Fitting a nanobody to a NifU family protein

A surface that mixes oily and charged side chains asks two things of a binder: cover the hydrocarbon closely, and leave the nearby charges with either water or a partner. That is the problem on this NifU family protein from Eubacteriales, possibly one domain of a longer chain, where helices bearing both kinds of residue adjoin a cysteine-containing loop.

The target sequence: MTDKVSAVIERIRPLLQKEGKDLRLVDVNDQGIVLVRLEGDCKKCPVSAATLKLVVENLLTKEIEGINKVIGI

The starting nanobody, a VHH of 121 residues: QVQLQESGGGLVQAGGSLRLSCAASGRTESILVMGWFRQAPGKEREFVAAILWDNGRTNYADSVKGRFTISRDNAKNTVYLQMNSLKPEDTAVYYCAALAHVDYYRLGAYWGQGTQVTVSS

Numbering runs sequentially along each chain, without an antibody scheme. All structures and binding outcomes here are computed, and none has been tested by experiment. Each round edits the reference, the best design so far. Initially that is the starting nanobody, which has no reliably modelled position on the target.

Round 1 changes R to L at position 57 in CDR2 and Y to F at position 104 in CDR3. Predicted binding stays about level. Removing a charge and a hydroxyl makes both loops greasier, but the nanobody still finds no definite placement, and neither edit is kept.

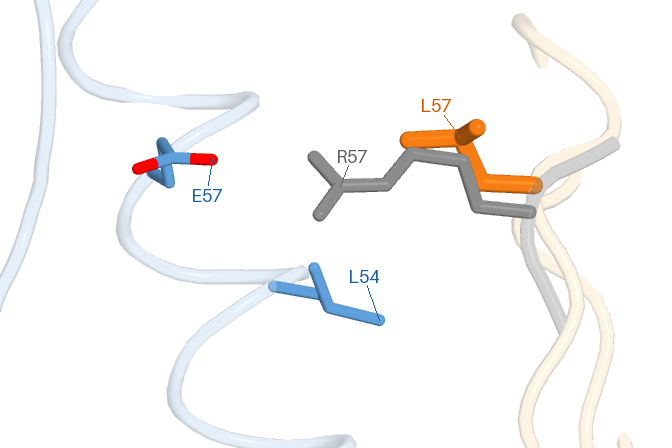
R to L at binder position 57 with target L54 and E57; close-ups show the old side chain in gray, the new in orange and target residues in blue. Each close-up shows one of several predicted models, with close polar atoms joined by dashes; the text counts only contacts that most of the models share.

Round 2 tries N to W at position 59 in CDR2 with G to F at position 108 in CDR3, a pair predicted to impair binding. Large rings replace a small amide and a flexible glycine, but with the docking uncertain, no contact explains the loss. Both are dropped.

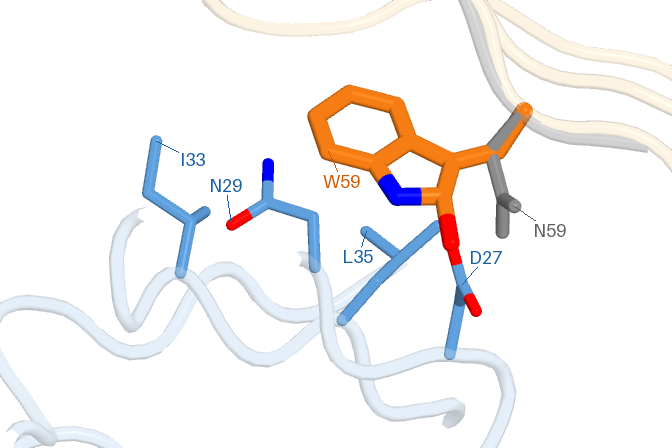
N to W at binder position 59, old binder overlaid on the new pose, with target D27, N29, I33 and L35.

In round 3, Y to I at position 104 leaves predicted binding essentially unchanged. A branched aliphatic chain anchors the nanobody no more clearly than the aromatic ring, so tyrosine stays.

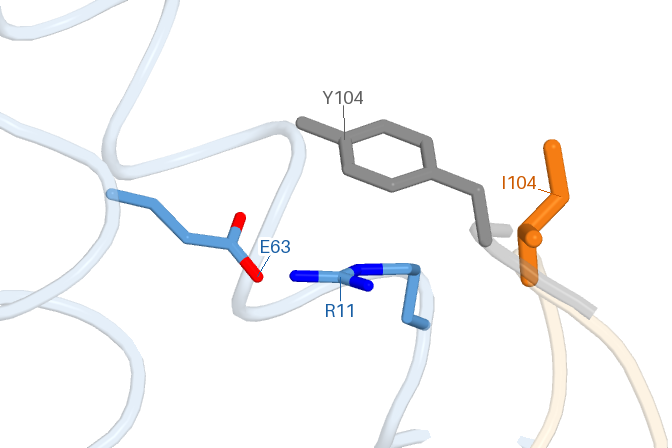
Y to I at binder position 104, with target R11 and E63.

Round 4 combines N to S at position 55 in CDR2 with L to F at position 99 in CDR3, and is predicted to diminish binding. One polar side chain shortens and one hydrophobe grows. Without a trustworthy pose the cause is unclear, and the reference stands.

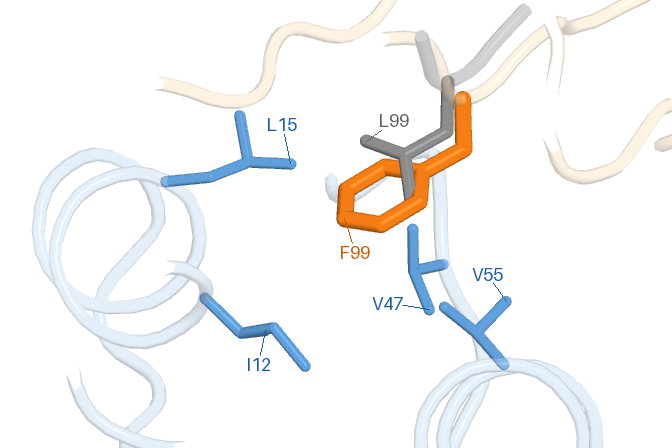
L to F at binder position 99, with target I12, L15, V47 and V55.

Round 5 brings L to I at position 32 in CDR1 and D to E at position 54 in CDR2. The binding prediction hardly moves, although contacts can now be read. Binder I32 grazes target V55, N58 and L59, while the longer acid, binder E54, rests against target K62 and forms a salt bridge. The charges suit each other, but with no overall gain the edits are set aside.

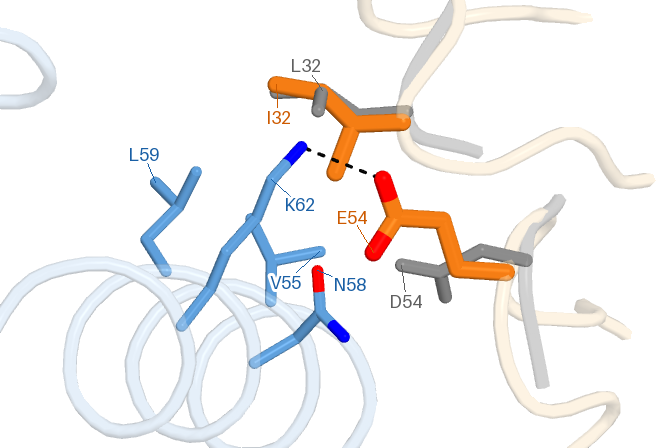
D to E at binder position 54 and L to I at 32, with target V55, N58, L59 and K62.

Round 6, Y to W at position 104 with L to N at position 107, is predicted to impair binding. CDR3 gains a larger ring and trades a hydrophobe for an amide. The placement remains uncertain, neither edit can be singled out, and both are discarded.

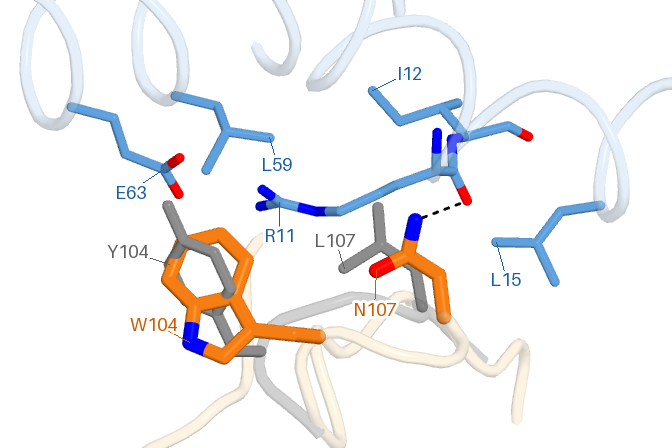
L to N at binder position 107 and Y to W at 104, with target R11, I12, L15, L59 and E63.

Round 7 pairs Y to S at position 104 with G to Y at position 108, which is predicted to diminish binding and is not kept. No dependable contacts emerge. Both aromatic replacements of binder G108 have now accompanied a loss, though each came with another edit.

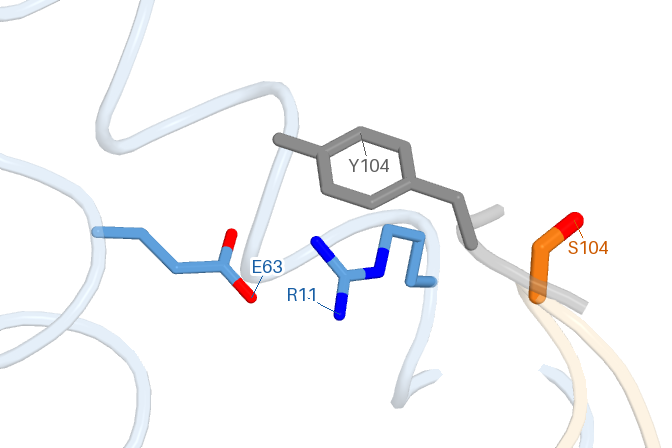
Y to S at binder position 104, with target R11 and E63.

Round 8 makes V to A at position 33 in CDR1 and R to I at position 106 in CDR3, with little effect on predicted binding. Trimming a hydrophobe and removing a positive charge leave the docking unresolved and the reference in place.

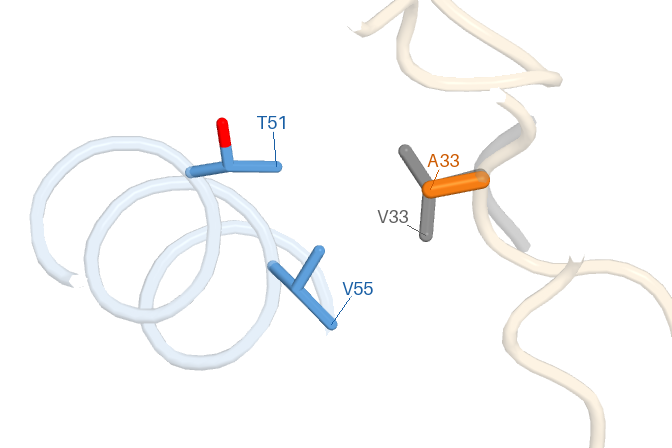
V to A at binder position 33, with target T51 and V55.

In round 9, D to E at position 54 returns alongside R to A at position 106. Predicted binding again holds steady, and neither is retained. This time no credible pose appears, so the glutamate does not guarantee the arrangement seen in round 5.

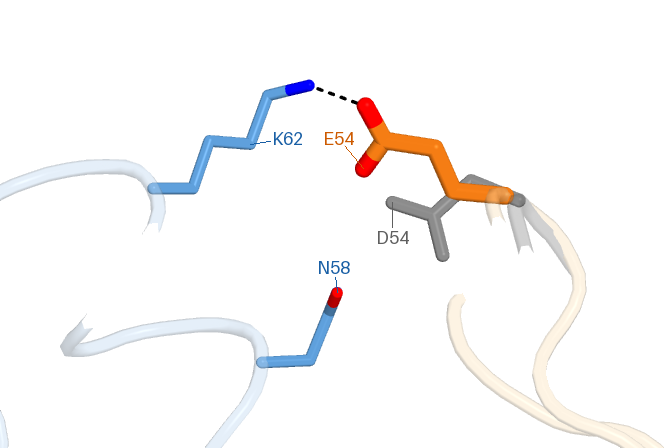
D to E at binder position 54, with target N58 and K62.

Round 10 puts Y to W at position 104 together with L to R at position 107. The combination is predicted to impair binding and is dropped. It repeats round 6 with a charged group in place of the amide, again without reliable contacts.

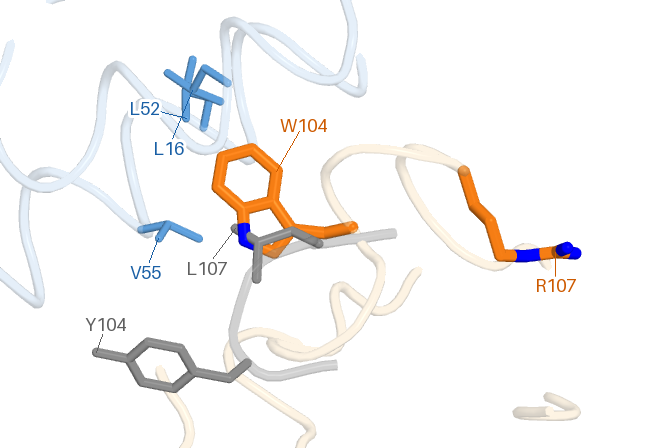
Y to W at binder position 104 and L to R at 107, old binder overlaid on the new pose, with target L16, L52 and V55.

Round 11, D to Y at position 54 plus L to K at position 107, is predicted to diminish binding. The pose stays undetermined and the reference is unchanged. Every polar replacement of binder L107 has come with a loss, suggesting a preference for hydrocarbon there, though none was tested alone.

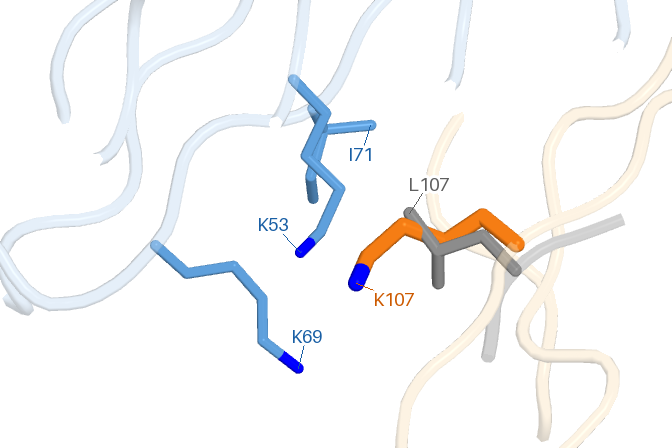
L to K at binder position 107, old binder overlaid on the new pose, with target K53, K69 and I71.

Round 12 changes L to H at position 99 and R to K at position 106, and is predicted to impair binding. A polar ring replaces leucine while the positive charge is conserved. No firm interface is available to explain the result, and both edits are abandoned.

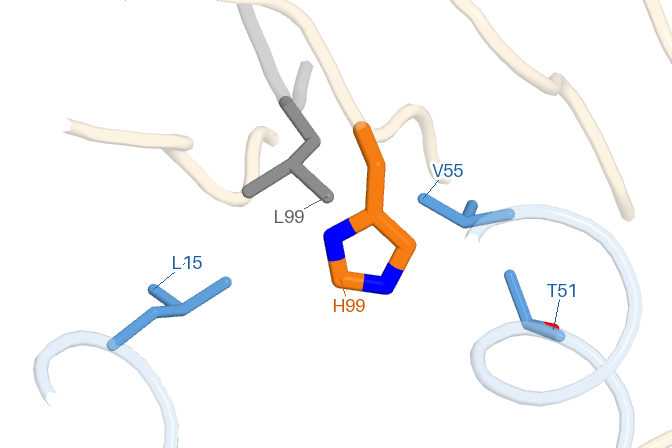
L to H at binder position 99, with target L15, T51 and V55.

Round 13 makes one CDR3 edit, A to G at position 109, and it is predicted to improve binding. The nanobody now settles into a pose, with binder G109 lightly brushing target L15 and P46. Such faint contact hardly explains the gain. More plausibly, losing the methyl group frees space or lets the backbone bend so that other residues can seat. This design becomes the reference.

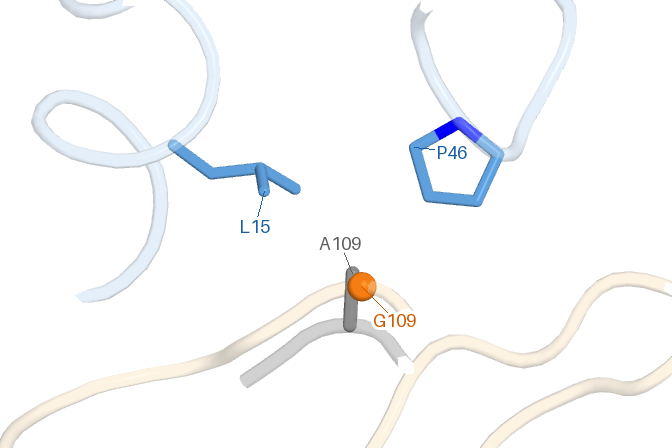
A to G at binder position 109, with target L15 and P46.

Round 14 introduces Y to P at position 104 and Y to H at position 105, together predicted to boost binding. Both tyrosines only skimmed target R11, as do their replacements, with H105 also grazing target E10. The larger changes lie elsewhere: binder L32 now packs against target V55 and binder H101 hydrogen-bonds to target R11, while binder E44 loses its packing on target K43. Proline restricts the backbone, so the pair may work by reshaping CDR3, but the credit cannot be divided. Both carry forward.

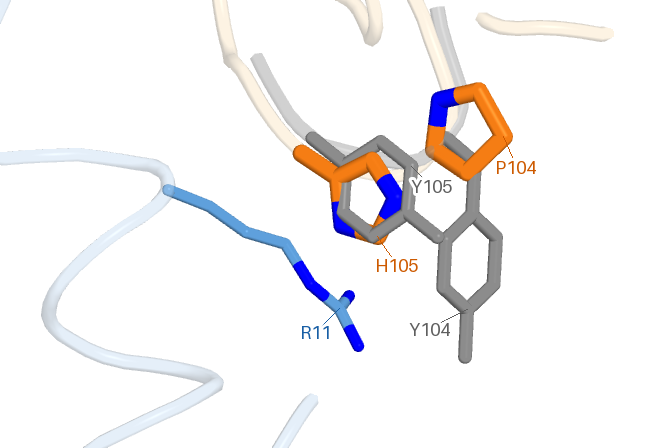
Y to P at binder position 104 and Y to H at 105, with target R11.

Round 15 edits CDR2, with A to L at position 50 and R to Q at position 57. It is predicted to impair binding severely. In the reference, binder A50 sits against target T51 and binder R57 forms a salt bridge with target E57; the variant has no dependable pose at all. Leucine may crowd a spot sized for a methyl group, and neutral glutamine cannot preserve the charge pair. Either could matter, and neither is kept.

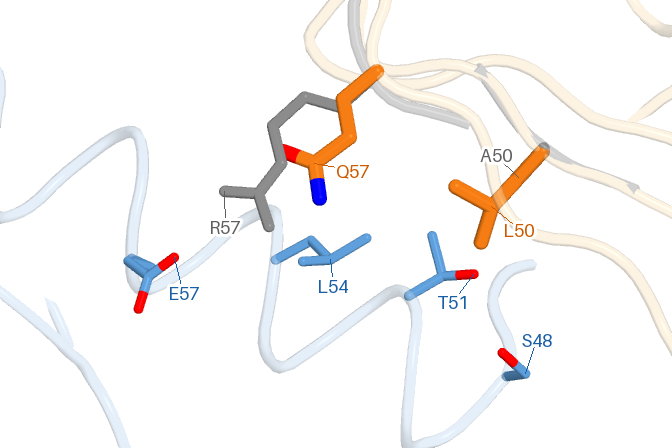
A to L at binder position 50 and R to Q at 57, variant overlaid on the earlier pose, with target S48, T51, L54 and E57.

Round 16 combines N to S at position 55 with H to N at position 101, and is predicted to diminish binding sharply. Binder N55 hydrogen-bonded to target N58, and binder H101 to target R11, but neither replacement holds a consistent contact. Binder L32 also loses its packing on target V55, and binder L107 its packing on target R11. The smaller side chains probably fall short of their partners, so staying polar is not enough. The reference stands.

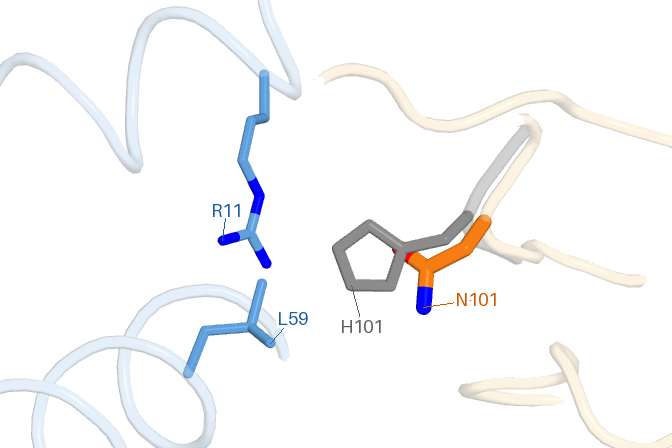
H to N at binder position 101, with target R11 and L59.

In round 17, G to E at position 109 is predicted to impair binding greatly. Where glycine only brushed the surface, glutamate packs against target P46 and forms a salt bridge with target K18, yet binder L32 loses its packing on target V55. Since glycine also outperforms alanine, a side chain here seems to disturb the wider fit, at a cost that a new salt bridge cannot repay. Glycine stays.

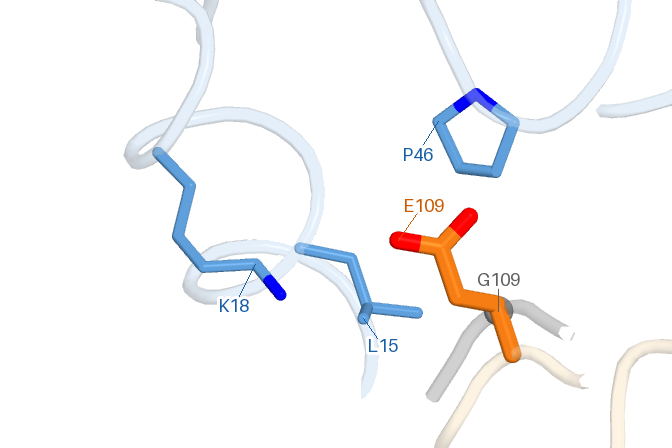
G to E at binder position 109, with target L15, K18 and P46.

Round 18 makes H to Y at position 101 and L to I at position 107, a pair predicted to improve binding. Binder Y101 retains the hydrogen bond to target R11 and adds packing against it, as suits an aromatic ring beside arginine. Binder I107, like the leucine, packs on target R11 and I12 and makes a backbone-to-backbone hydrogen bond with R11. The gain comes despite binder L32 losing its packing on target V55 and L59. Tyrosine's added contact is a plausible cause, but the edits are not separated. Both join the reference.

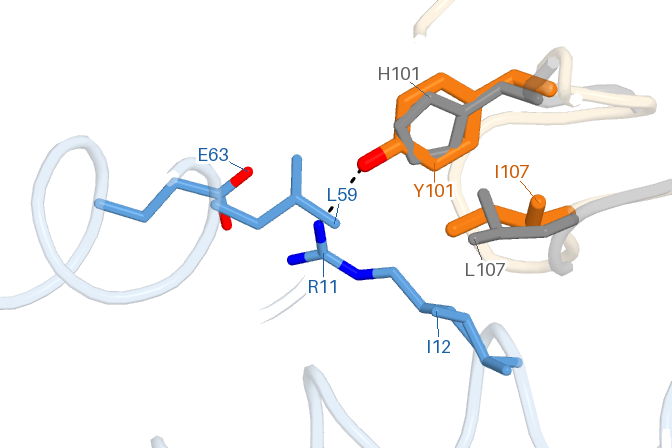
L to I at binder position 107 and H to Y at 101, with target R11, I12, L59 and E63.

Round 19, I to W at position 107, is predicted to diminish binding by a wide margin. The indole reaches a broad hydrophobic patch of target I12, L15, V55 and L59, but the backbone hydrogen bond and packing with target R11 disappear. Binder Y101 also stops packing on R11, and binder L99 on target P46. The large ring apparently fits only by displacing the loop, so isoleucine stays.

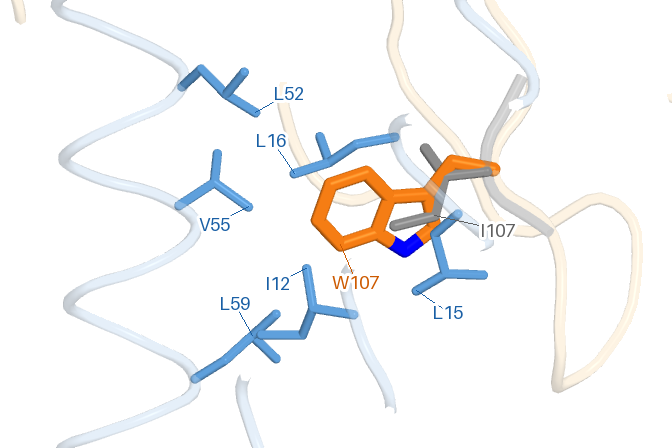
I to W at binder position 107, old binder overlaid on the new pose, with target I12, L15, L16, L52, V55 and L59.

The best design is the one from round 18. It differs from the start only in CDR3, carrying Y101, P104, H105, I107 and G109. It is predicted to bind far better than the start, though confidence in its modelled interface is only moderate.

Its sequence: QVQLQESGGGLVQAGGSLRLSCAASGRTESILVMGWFRQAPGKEREFVAAILWDNGRTNYADSVKGRFTISRDNAKNTVYLQMNSLKPEDTAVYYCAALAYVDPHRIGGYWGQGTQVTVSS

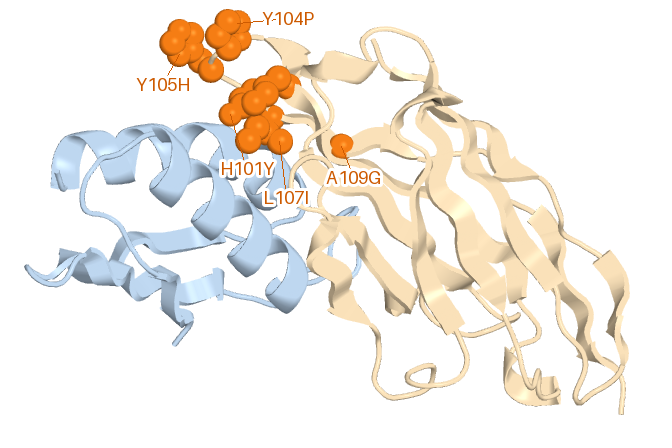
The whole final complex, with the target pale blue, the binder pale orange and side chains that differ from the start as orange spheres.

The predictions favor a binder that holds target R11 and I12 with an aromatic hydrogen-bonding residue at 101 and a medium-sized aliphatic one at 107, with glycine at 109 and the P104 and H105 pair completing the loop. The target loop from C45 to V47 is covered by hydrophobic binder residues: F37, A97, L99 and W111. Nearby, binder F47 packs on target S48, and binder E44 pairs with target K43.

Along the target helix running through T51 to K62, binder V33 and L52 cover target V55, and a small binder A50 meets target T51. Amides at binder 55 and 59 hydrogen-bond to target N58 and T51, while binder D54 and R57 supply opposite charges to target K62 and E57. Many of these roles rest on modelled contacts rather than isolated edits.

The clearest things to avoid are tryptophan at binder 107 and a side chain at 109. Paired edits also caution against polar residues at 107, aromatics at 108, replacing L99, shortening 55 and 101, and enlarging 50 while neutralizing 57. On this target, the predictions favor side chains that let the whole interface stay seated over those that add a contact only for themselves.